# Editing a nanobody against a Solanales fatty acyl-CoA reductase

The target was a fatty acyl-CoA reductase from Solanales, or possibly one domain of it.

Target sequence: MEFLVGKSILITGATGFLAKVLVEKILRTQPDIKKLYLLIRANDSVSAIERFKTEVIDSELFRVVKEKYGDKFKALVEEKVFPVAGDISFKELGIQNDEQLSGELDIIINSAATTIFDERYDVAMSINTMGAANVLSFAKKCHNLKMIVHVSTVCMYIEYSTALNLGEIVRWP

Starting nanobody, numbered sequentially along the chain: QVQLQESGGGLVQPGGSLRLSCAASGSISMIRDMGWYRQPPGKQREWVATIFKLGSLLYADSVKGRFAISRDNAKNTVYLQMNDLKPEDTAVYYCNADLDYGDSWGQGTQVTVSS

This is the structural model for those sequences.
């Protein structure tokens, strides 16, 4: 986790199970990040903050870290975690003021994927394909970007800096 | 094995200032963050401030704007500058070093804010 030290990170799909596990692990084990941005599907920033509280922080995954650290954990979240209203299915990830964010980011973790297997196949494939393309397009605007991690139902990719390695699969430990 | 030694406590009038010091020794490379807790009379210990290894800072709401945590890496020492002190700041102040598998604590230093 030391490679996250002092880094600004964007996580997509932040209300999904894998994303919540990642958020908990980062905050518990590597709190010395710069900023953790969580892309949350919501109409506005107020709604994004509410979804963050109810679906992420209030989930059972965070019980132990909240009990151990109390107000210190609350302060960590308040100082370093920033819910952002958006949607990977749109250009610029649907983010207002996307240029400020793109100028800051060091790492993008794309974990936004449909997990609803009873959805129509063509809808699920469109969301996954368009979302990945939009994340890559946004990433090209991130001039300080060092890494992209793509989380899917099958595998995870790690892409460094200006290099795109579409054929390489790196399993998350 | 991390040892912590606090100093700088004392008696001060409301509105006054004190600076606490915490010198760390031993296996200091194992430290993830350092900070301060305090235990007011008759109350449970409460978190005050933290400084992370790379220098980011956290403060409890009750001390924001009045207290400043800092570090001198050459001396392996963390400081708590306490300004605009109030009677409710009266407590034993403990230095803390957070390690992955547990914490190390200092012996504590008394701060008393009295008119």
């Amino acid at each position: 986790m030391e490679f996250l030290v002092g880094k600004s990170i964007l996580i997509t799909g932040a209300t999904g199970f894998l994303a919540k596990v990642l958020v908990e692990k980062i905050l518990r084990t590597q709190p010395d990040i710069k900023k953790l941005y969580l892309l949350i599907r919501a109409n506005d920033s107020v709604s994004a903050i509410e979804r963050f509280k109810t679906e992420v922080i209030d989930s059972e995954l965070f019980r132990v870290v909240k009990e151990k650290y109390g107000d210190k954990f609350k302060a960590l979240v308040e100082e370093k975690v920033f819910p952002v209203a958006g949607d990977i299915s749109f250009k610029e990830l649907g983010i207002q003021n996307d240029e400020q964010l793109s100028g800051e980011l060091d790492i993008i973790i794309n974990s936004a994927a449909t997990t609803i297997f009873d959805e129509r196949y063509d809808v699920a494939m469109s969301i996954n394909t368009m979302g990945a393309a939009n994340v890559l397009s946004f990433a090209k605007k991130c001039h300080n970007l060092k890494m992209i991690v793509h989380v899917s139902t099958v595998c995870m990719y790690i892409e460094y800096s200006t290099a795109l390695n579409l054929g390489e699969i790196v399993r998350w430990p | 094995q991390v040892q912590l030694q606090e100093s700088g406590g004392g008696l001060v009038q409301p509105g006054g200032s004190l600076r606490l010091s915490c010198a760390a020794s031993g296996s200091i490379s194992m430290i993830r963050d350092m900070g301060w807790y305090r235990q007011p009379p008759g109350k449970q210990r409460e978190w005050v401030a933290t400084i992370f290894k790379l220098g980011s800072l956290l403060y409890a709401d009750s001390v924001k704007g009045r207290f400043a945590i800092s570090r001198d890496n050459a001396k392996n020492t963390v400081y708590l500058q306490m300004n605009d002190l109030k009677p409710e700041d009266t407590a034993v102040y403990y230095c803390n070093a957070d390690l992955d598998y547990g914490d190390s604590w200092g012996q504590g230093t008394q701060v008393t804010v009295s008119s």

None of these binders was made or assayed, so every structure and every effect on binding is a computed prediction.

## Mutant 1: L57R

The binder's L57, in CDR2, only grazed the target's E79 before it was replaced with arginine. The mutant scored level with the starting design, which remained the baseline. R57 made no lasting contact with the target. A positive charge near a glutamate might have offered a salt bridge, but none appeared, probably because this side chain was poorly placed to reach it.

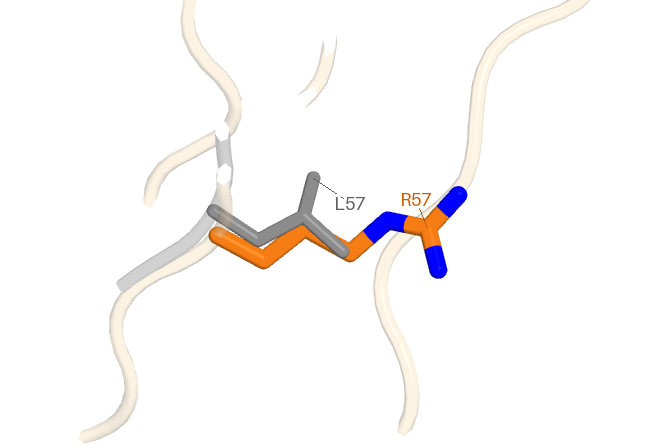
Close-up of L57R, with the old side chain gray and the new one orange; target residues, blue in these views, are too distant to be drawn here. These views use one predicted model apiece and draw its polar contacts as dashes; the text goes by what most predictions agree on, which may be fewer bonds.

## Mutant 2: G55P and L58I

Both edits fell in CDR2, where the binder's G55 brushed the target's D32 and L58 rested against the helical target residues A75, L76 and E79. The modelled interface neither improved nor deteriorated, and the baseline was kept.

P55 had no persistent target contact, while I58 met the same residues as the leucine had. Isoleucine matches leucine in size and hydrophobicity, which plausibly let it cover the same stretch of helix.

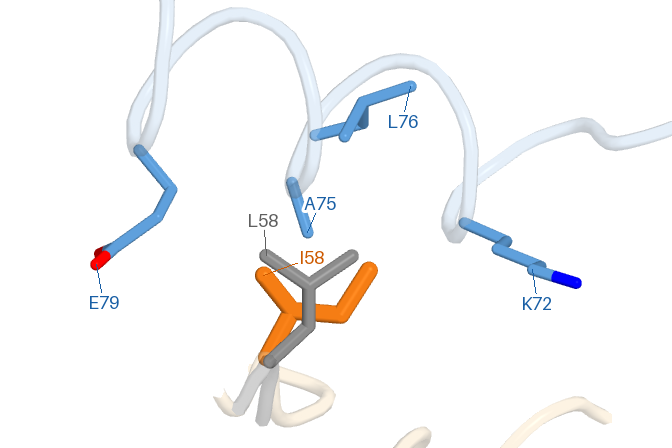
Close-up of L58I with the target's K72, A75, L76 and E79.

## Mutant 3: K53R

This edit exchanged one positive CDR2 side chain for another. The binder's K53 had used its backbone to hydrogen-bond to the target's D32. By the model, the mutant was about as likely to bind as the baseline, and it was set aside. R53 kept the same bond. Because that interaction belonged to the main chain, a conservative side-chain swap presumably had little to alter.

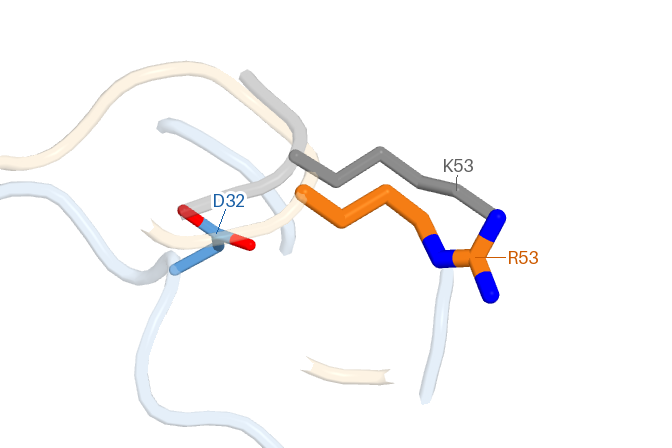
Close-up of K53R with the target's D32.

## Mutant 4: L57I and D98E

The binder's L57, with its marginal touch on the target's E79, became isoleucine. In CDR3, D98, which formed a salt bridge with the target's K72, became glutamate. The mutant outperformed the baseline in silico and replaced it, so both edits were carried forward.

I57 had no stable contact with the target. E98 gave up the salt bridge and hydrogen-bonded to the target's Y69 instead. Glutamate is a methylene longer than aspartate, which may have brought the tyrosine within reach while the binder's D33 remained available to pair with K72. The edits were never tested separately, however, so the gain could not be assigned to either.

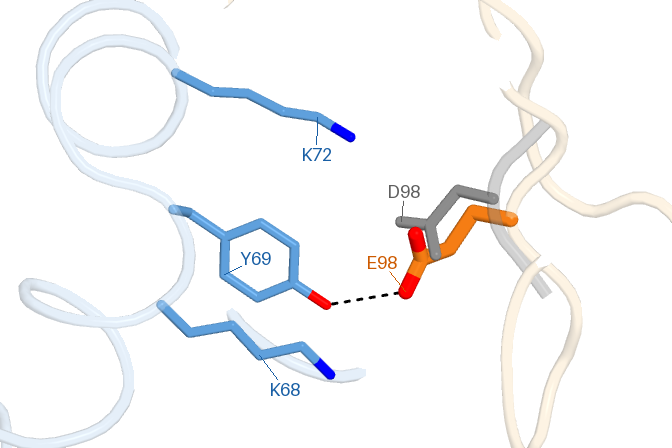
Close-up of D98E with the target's K68, Y69 and K72.

## Mutant 5: Y59R

The binder's Y59, in CDR2, made only glancing contact with the target's A75. Replacing it with arginine left predicted binding essentially unchanged, and the baseline stood. R59 skimmed A75 in the same way, while the binder's L54 stopped nestling against the target's D32. Position 59 seemed too peripheral for the choice between an aromatic ring and a charge to matter much.

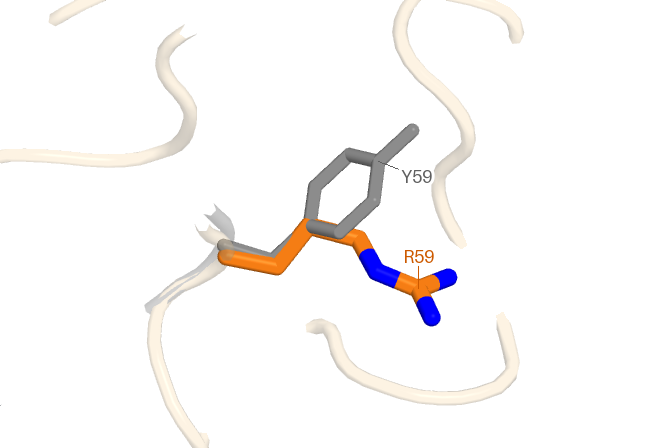
Close-up of Y59R, with no target residue near enough to be drawn.

## Mutant 6: R32W and L58F

In the baseline, the binder's R32 in CDR1 hydrogen-bonded to the backbone of the target's R28 and T29 and lay against P31. The binder's L58 covered the target's A75, L76 and E79. Both were changed to aromatic residues. The mutant was far inferior by the score and was discarded.

The model could not place this binder reliably, so there were no new contacts to interpret. Tryptophan could not have reproduced arginine's spread of hydrogen-bond donors, and phenylalanine may have been too bulky against the helix. Either change, or both, could have been responsible.

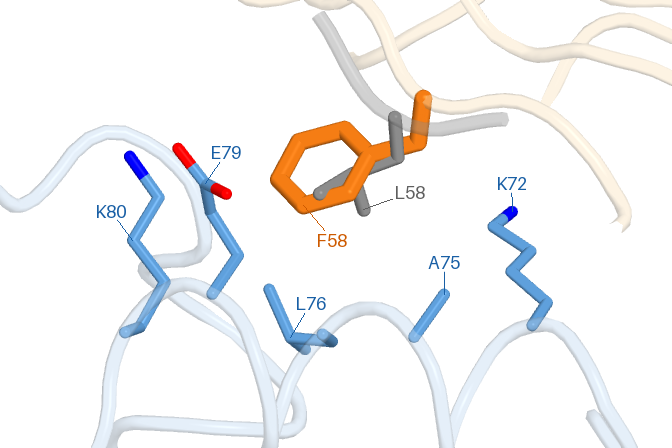
Close-up of L58F with the target's K72, A75, L76, E79 and K80.

## Mutant 7: L54Y

The binder's L54, in CDR2, sat against the target's V5 and D32 and hydrogen-bonded to D32 through its backbone. With tyrosine there, the design was expected to be a stronger binder, and it became the baseline.

Y54 preserved those interactions and also reached the target's E2, both leaning on it and hydrogen-bonding to it. The backbones of the binder's G55 and S56 gained hydrogen bonds to D32, and its F52 traded contact with D32 for contact with the target's K72. The binder's R32 lost its bond to the target's R28 backbone.

Tyrosine probably suited this site because its ring could cover the nonpolar V5 while its hydroxyl extended to an acidic partner. As a lone edit, it could be credited with the gain, although part of the benefit may have come from the loop settling around D32.

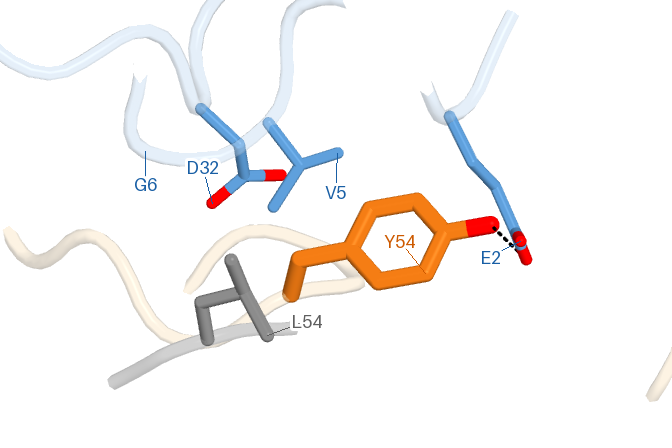
Close-up of L54Y with the target's E2, V5, G6 and D32.

## Mutant 8: D33E

This edit lengthened the binder's D33, a CDR1 residue in a salt bridge with the target's K72. The mutant performed on a par with the baseline in silico and was not adopted. E33 maintained the bridge. Elsewhere, the binder's framework D61 gained a salt bridge with the target's K74, and its F52 lost contact with K72. The flexible lysine could apparently accommodate an acid of either length.

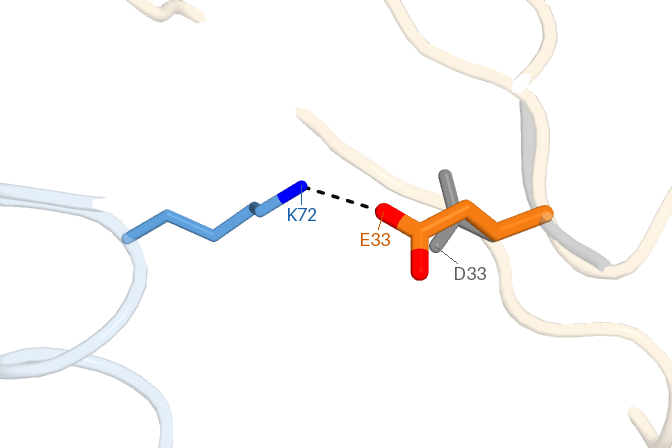
Close-up of D33E with the target's K72.

## Mutant 9: Y54N

Asparagine replaced the binder's Y54, which had touched the target's E2, V5 and D32 and hydrogen-bonded to E2 and D32. The modelled interface deteriorated, so tyrosine was retained.

N54 lay against the target's G6 and D32 and bonded to the D32 backbone, but it reached neither E2 nor V5. The backbone bonds from the binder's G55 and S56 to D32 disappeared, and its F52 shifted from the target's K72 to D32 and K80. Polarity alone seemed insufficient here, since asparagine lacked tyrosine's length and broad nonpolar face.

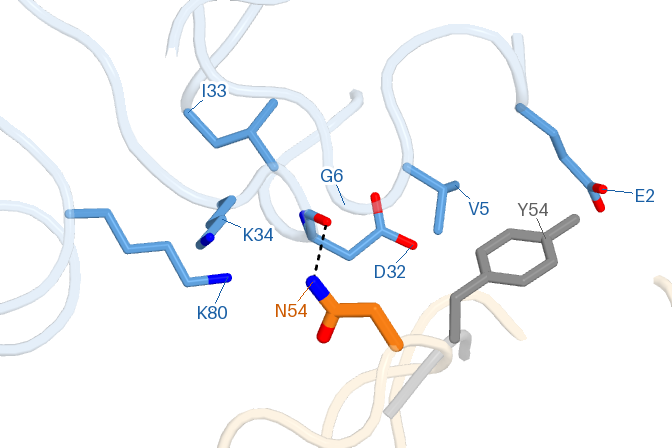
Close-up of Y54N with the target's E2, V5, G6, D32, I33, K34 and K80.

## Mutant 10: M30L

The binder's M30, in CDR1, had no consistent contact with the target. Changing it to leucine made no appreciable difference to the score, and the baseline stayed. L30 did not engage the target either, as might be expected of a swap between similar hydrophobic residues outside the contact surface.

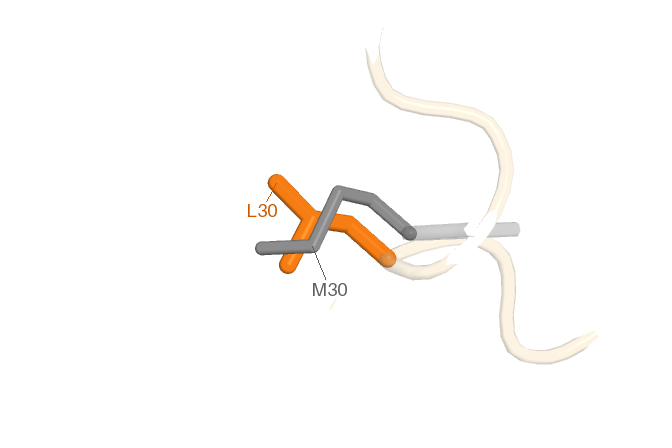
Close-up of M30L, with no target residue in drawing range.

## Mutant 11: R32F and Y54L

The binder's R32, which in this baseline merely grazed the target's Y69, became phenylalanine. Its Y54, engaged with the target's E2, V5 and D32, returned to leucine. The model judged this mutant less likely to bind, and neither edit was kept.

F32 found no regular partner. L54 retained the contacts with V5 and D32, including the backbone bond, but lost E2. The binder's F52 moved from the target's K72 to Y69, and its D61 paired with the target's K74. Mutant 7 had already shown a preference for tyrosine over leucine, so the reversion probably contributed to the decline. The effect of R32F remained unresolved.

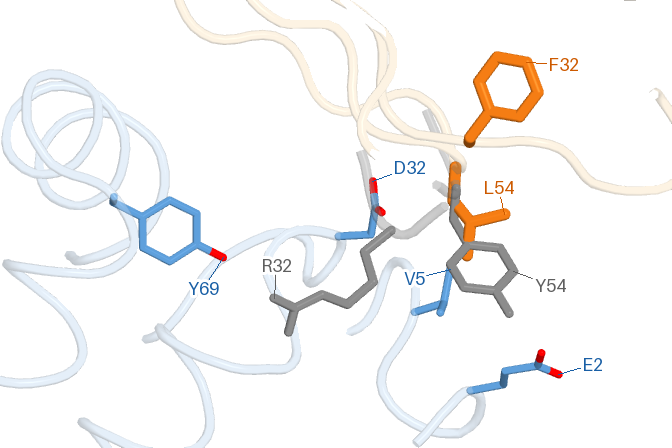
Close-up of Y54L and R32F with the target's E2, V5, D32 and Y69.

## Mutant 12: F52K and G55Y

The binder's F52, in CDR2, lay against the target's P31, K72 and L76, and the backbone of G55 hydrogen-bonded to the target's D32. They became lysine and tyrosine, respectively. The mutant was expected to be a much weaker binder and was dropped.

No dependable binding arrangement emerged. Lysine may have been unwelcome because it put a positive charge beside the nonpolar P31 and L76 and near the like-charged K72. A tyrosine in place of glycine could also have crowded the loop, and this pair could not distinguish the two explanations.

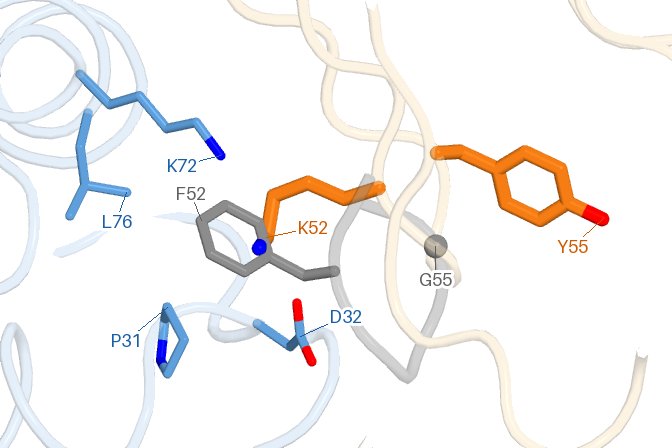
Close-up of F52K and G55Y with the target's P31, D32, K72 and L76.

## Mutant 13: F52I and G55H

Here the binder's F52, spanning the target's P31, K72 and L76, became isoleucine, and G55, backbone-bonded to the target's D32, became histidine. The mutant underperformed in silico, leaving the baseline in place.

I52 contacted P31 and D32 but no longer K72 or L76. H55 kept the backbone bond, and the binder's D61 gained a salt bridge to the target's K74. The smaller isoleucine may have been unable to bridge the target's loop and helix as phenylalanine did, though a cost from the histidine could not be excluded.

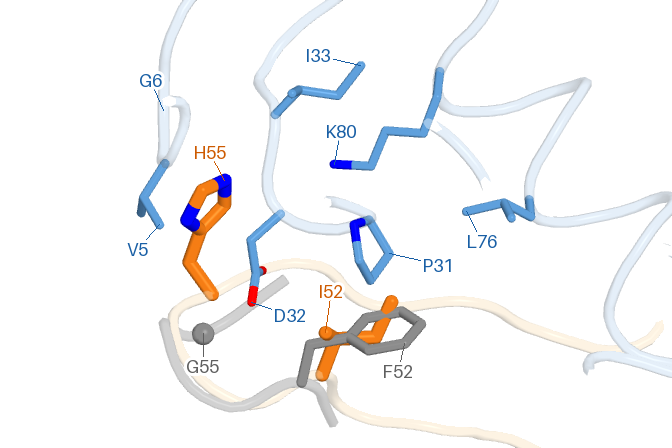
Close-up of F52I and G55H with the target's V5, G6, P31, D32, I33, L76 and K80.

## Mutant 14: F52K and S56H

Lysine replaced the binder's F52, the ring set against the target's P31, K72 and L76. Histidine replaced S56, a CDR2 residue that fitted against the target's D32, bonded to it through both backbone and side chain, and also hydrogen-bonded to the target's K80. By the model, this mutant was far less likely to bind, and it was rejected.

Its position on the target was too uncertain to yield contacts. Both mutants carrying F52K had now fallen sharply, which cast suspicion on the lysine without isolating it. Histidine might also have been too large for the polar niche that serine occupied.

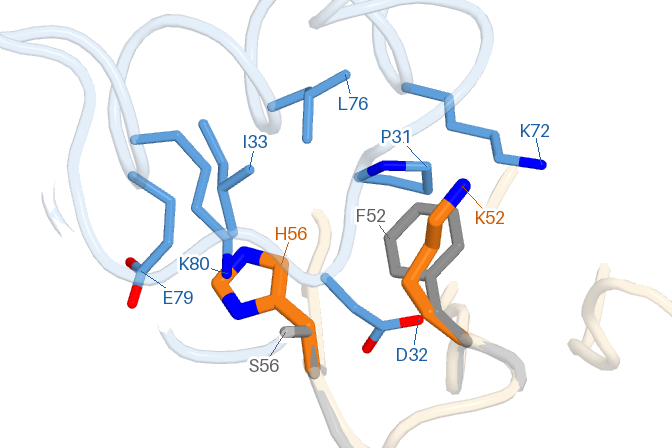
Close-up of F52K and S56H, laid onto the earlier design's pose, with the target's P31, D32, I33, K72, L76, E79 and K80.

## Mutant 15: I28V

The binder's I28, in CDR1, made no sustained contact with the target and was shortened to valine. The modelled interface was about as good as before, so the baseline was retained. V28 also stayed clear of the target, and the missing methyl group presumably had no role in recognition.

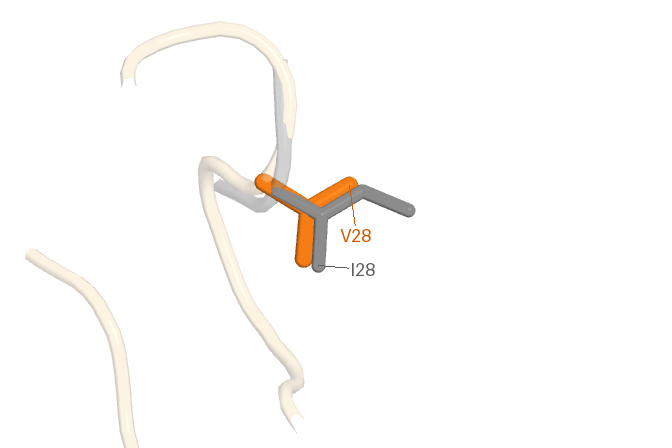
Close-up of I28V, with no target residue close enough to show.

## The final design

The best design overall was mutant 7, carrying L54Y, L57I and D98E. It was superior to the starting nanobody by the score, and its interface was predicted with confidence.

Final sequence: QVQLQESGGGLVQPGGSLRLSCAASGSISMIRDMGWYRQPPGKQREWVATIFKYGSILYADSVKGRFAISRDNAKNTVYLQMNDLKPEDTAVYYCNAELDYGDSWGQGTQVTVSS

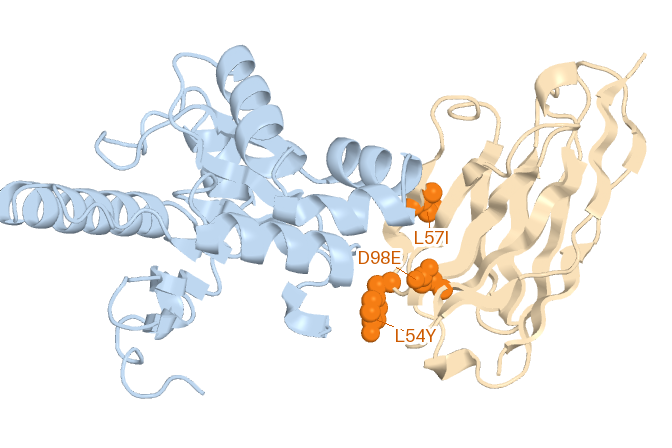
The whole final complex, with the target pale blue, the binder pale orange and the side chains that differ from the start as orange spheres.

## What this target wants from a binder

The predictions favored a CDR2 that joined the target's loop at P31 and D32 to its neighboring helical surface. The clearest preference was for tyrosine at binder position 54, covering the target's V5 and hydrogen-bonding to E2. The best design also kept phenylalanine at 52 against the target's P31, K72 and L76, and a small serine at 56 between D32 and K80, with the backbone of positions 54 to 56 bonded to D32.

Along the helix, the model accepted leucine or isoleucine at binder position 58 and either acid at 33 to pair with the target's K72. The binder's E98 engaged the target's Y69, although its benefit was seen only together with I57. The binder's W47 rested on the target's D71, K72 and A75, and its T50 on K72, but neither was varied.

The predictions argued against shrinking Y54 to leucine or asparagine. They also disfavored replacing F52, especially with lysine, and combining aromatics at 32 and 58, though those warnings came from paired edits. The single substitutions tried at binder positions 28, 30, 53, 57 and 59 offered no predicted gain.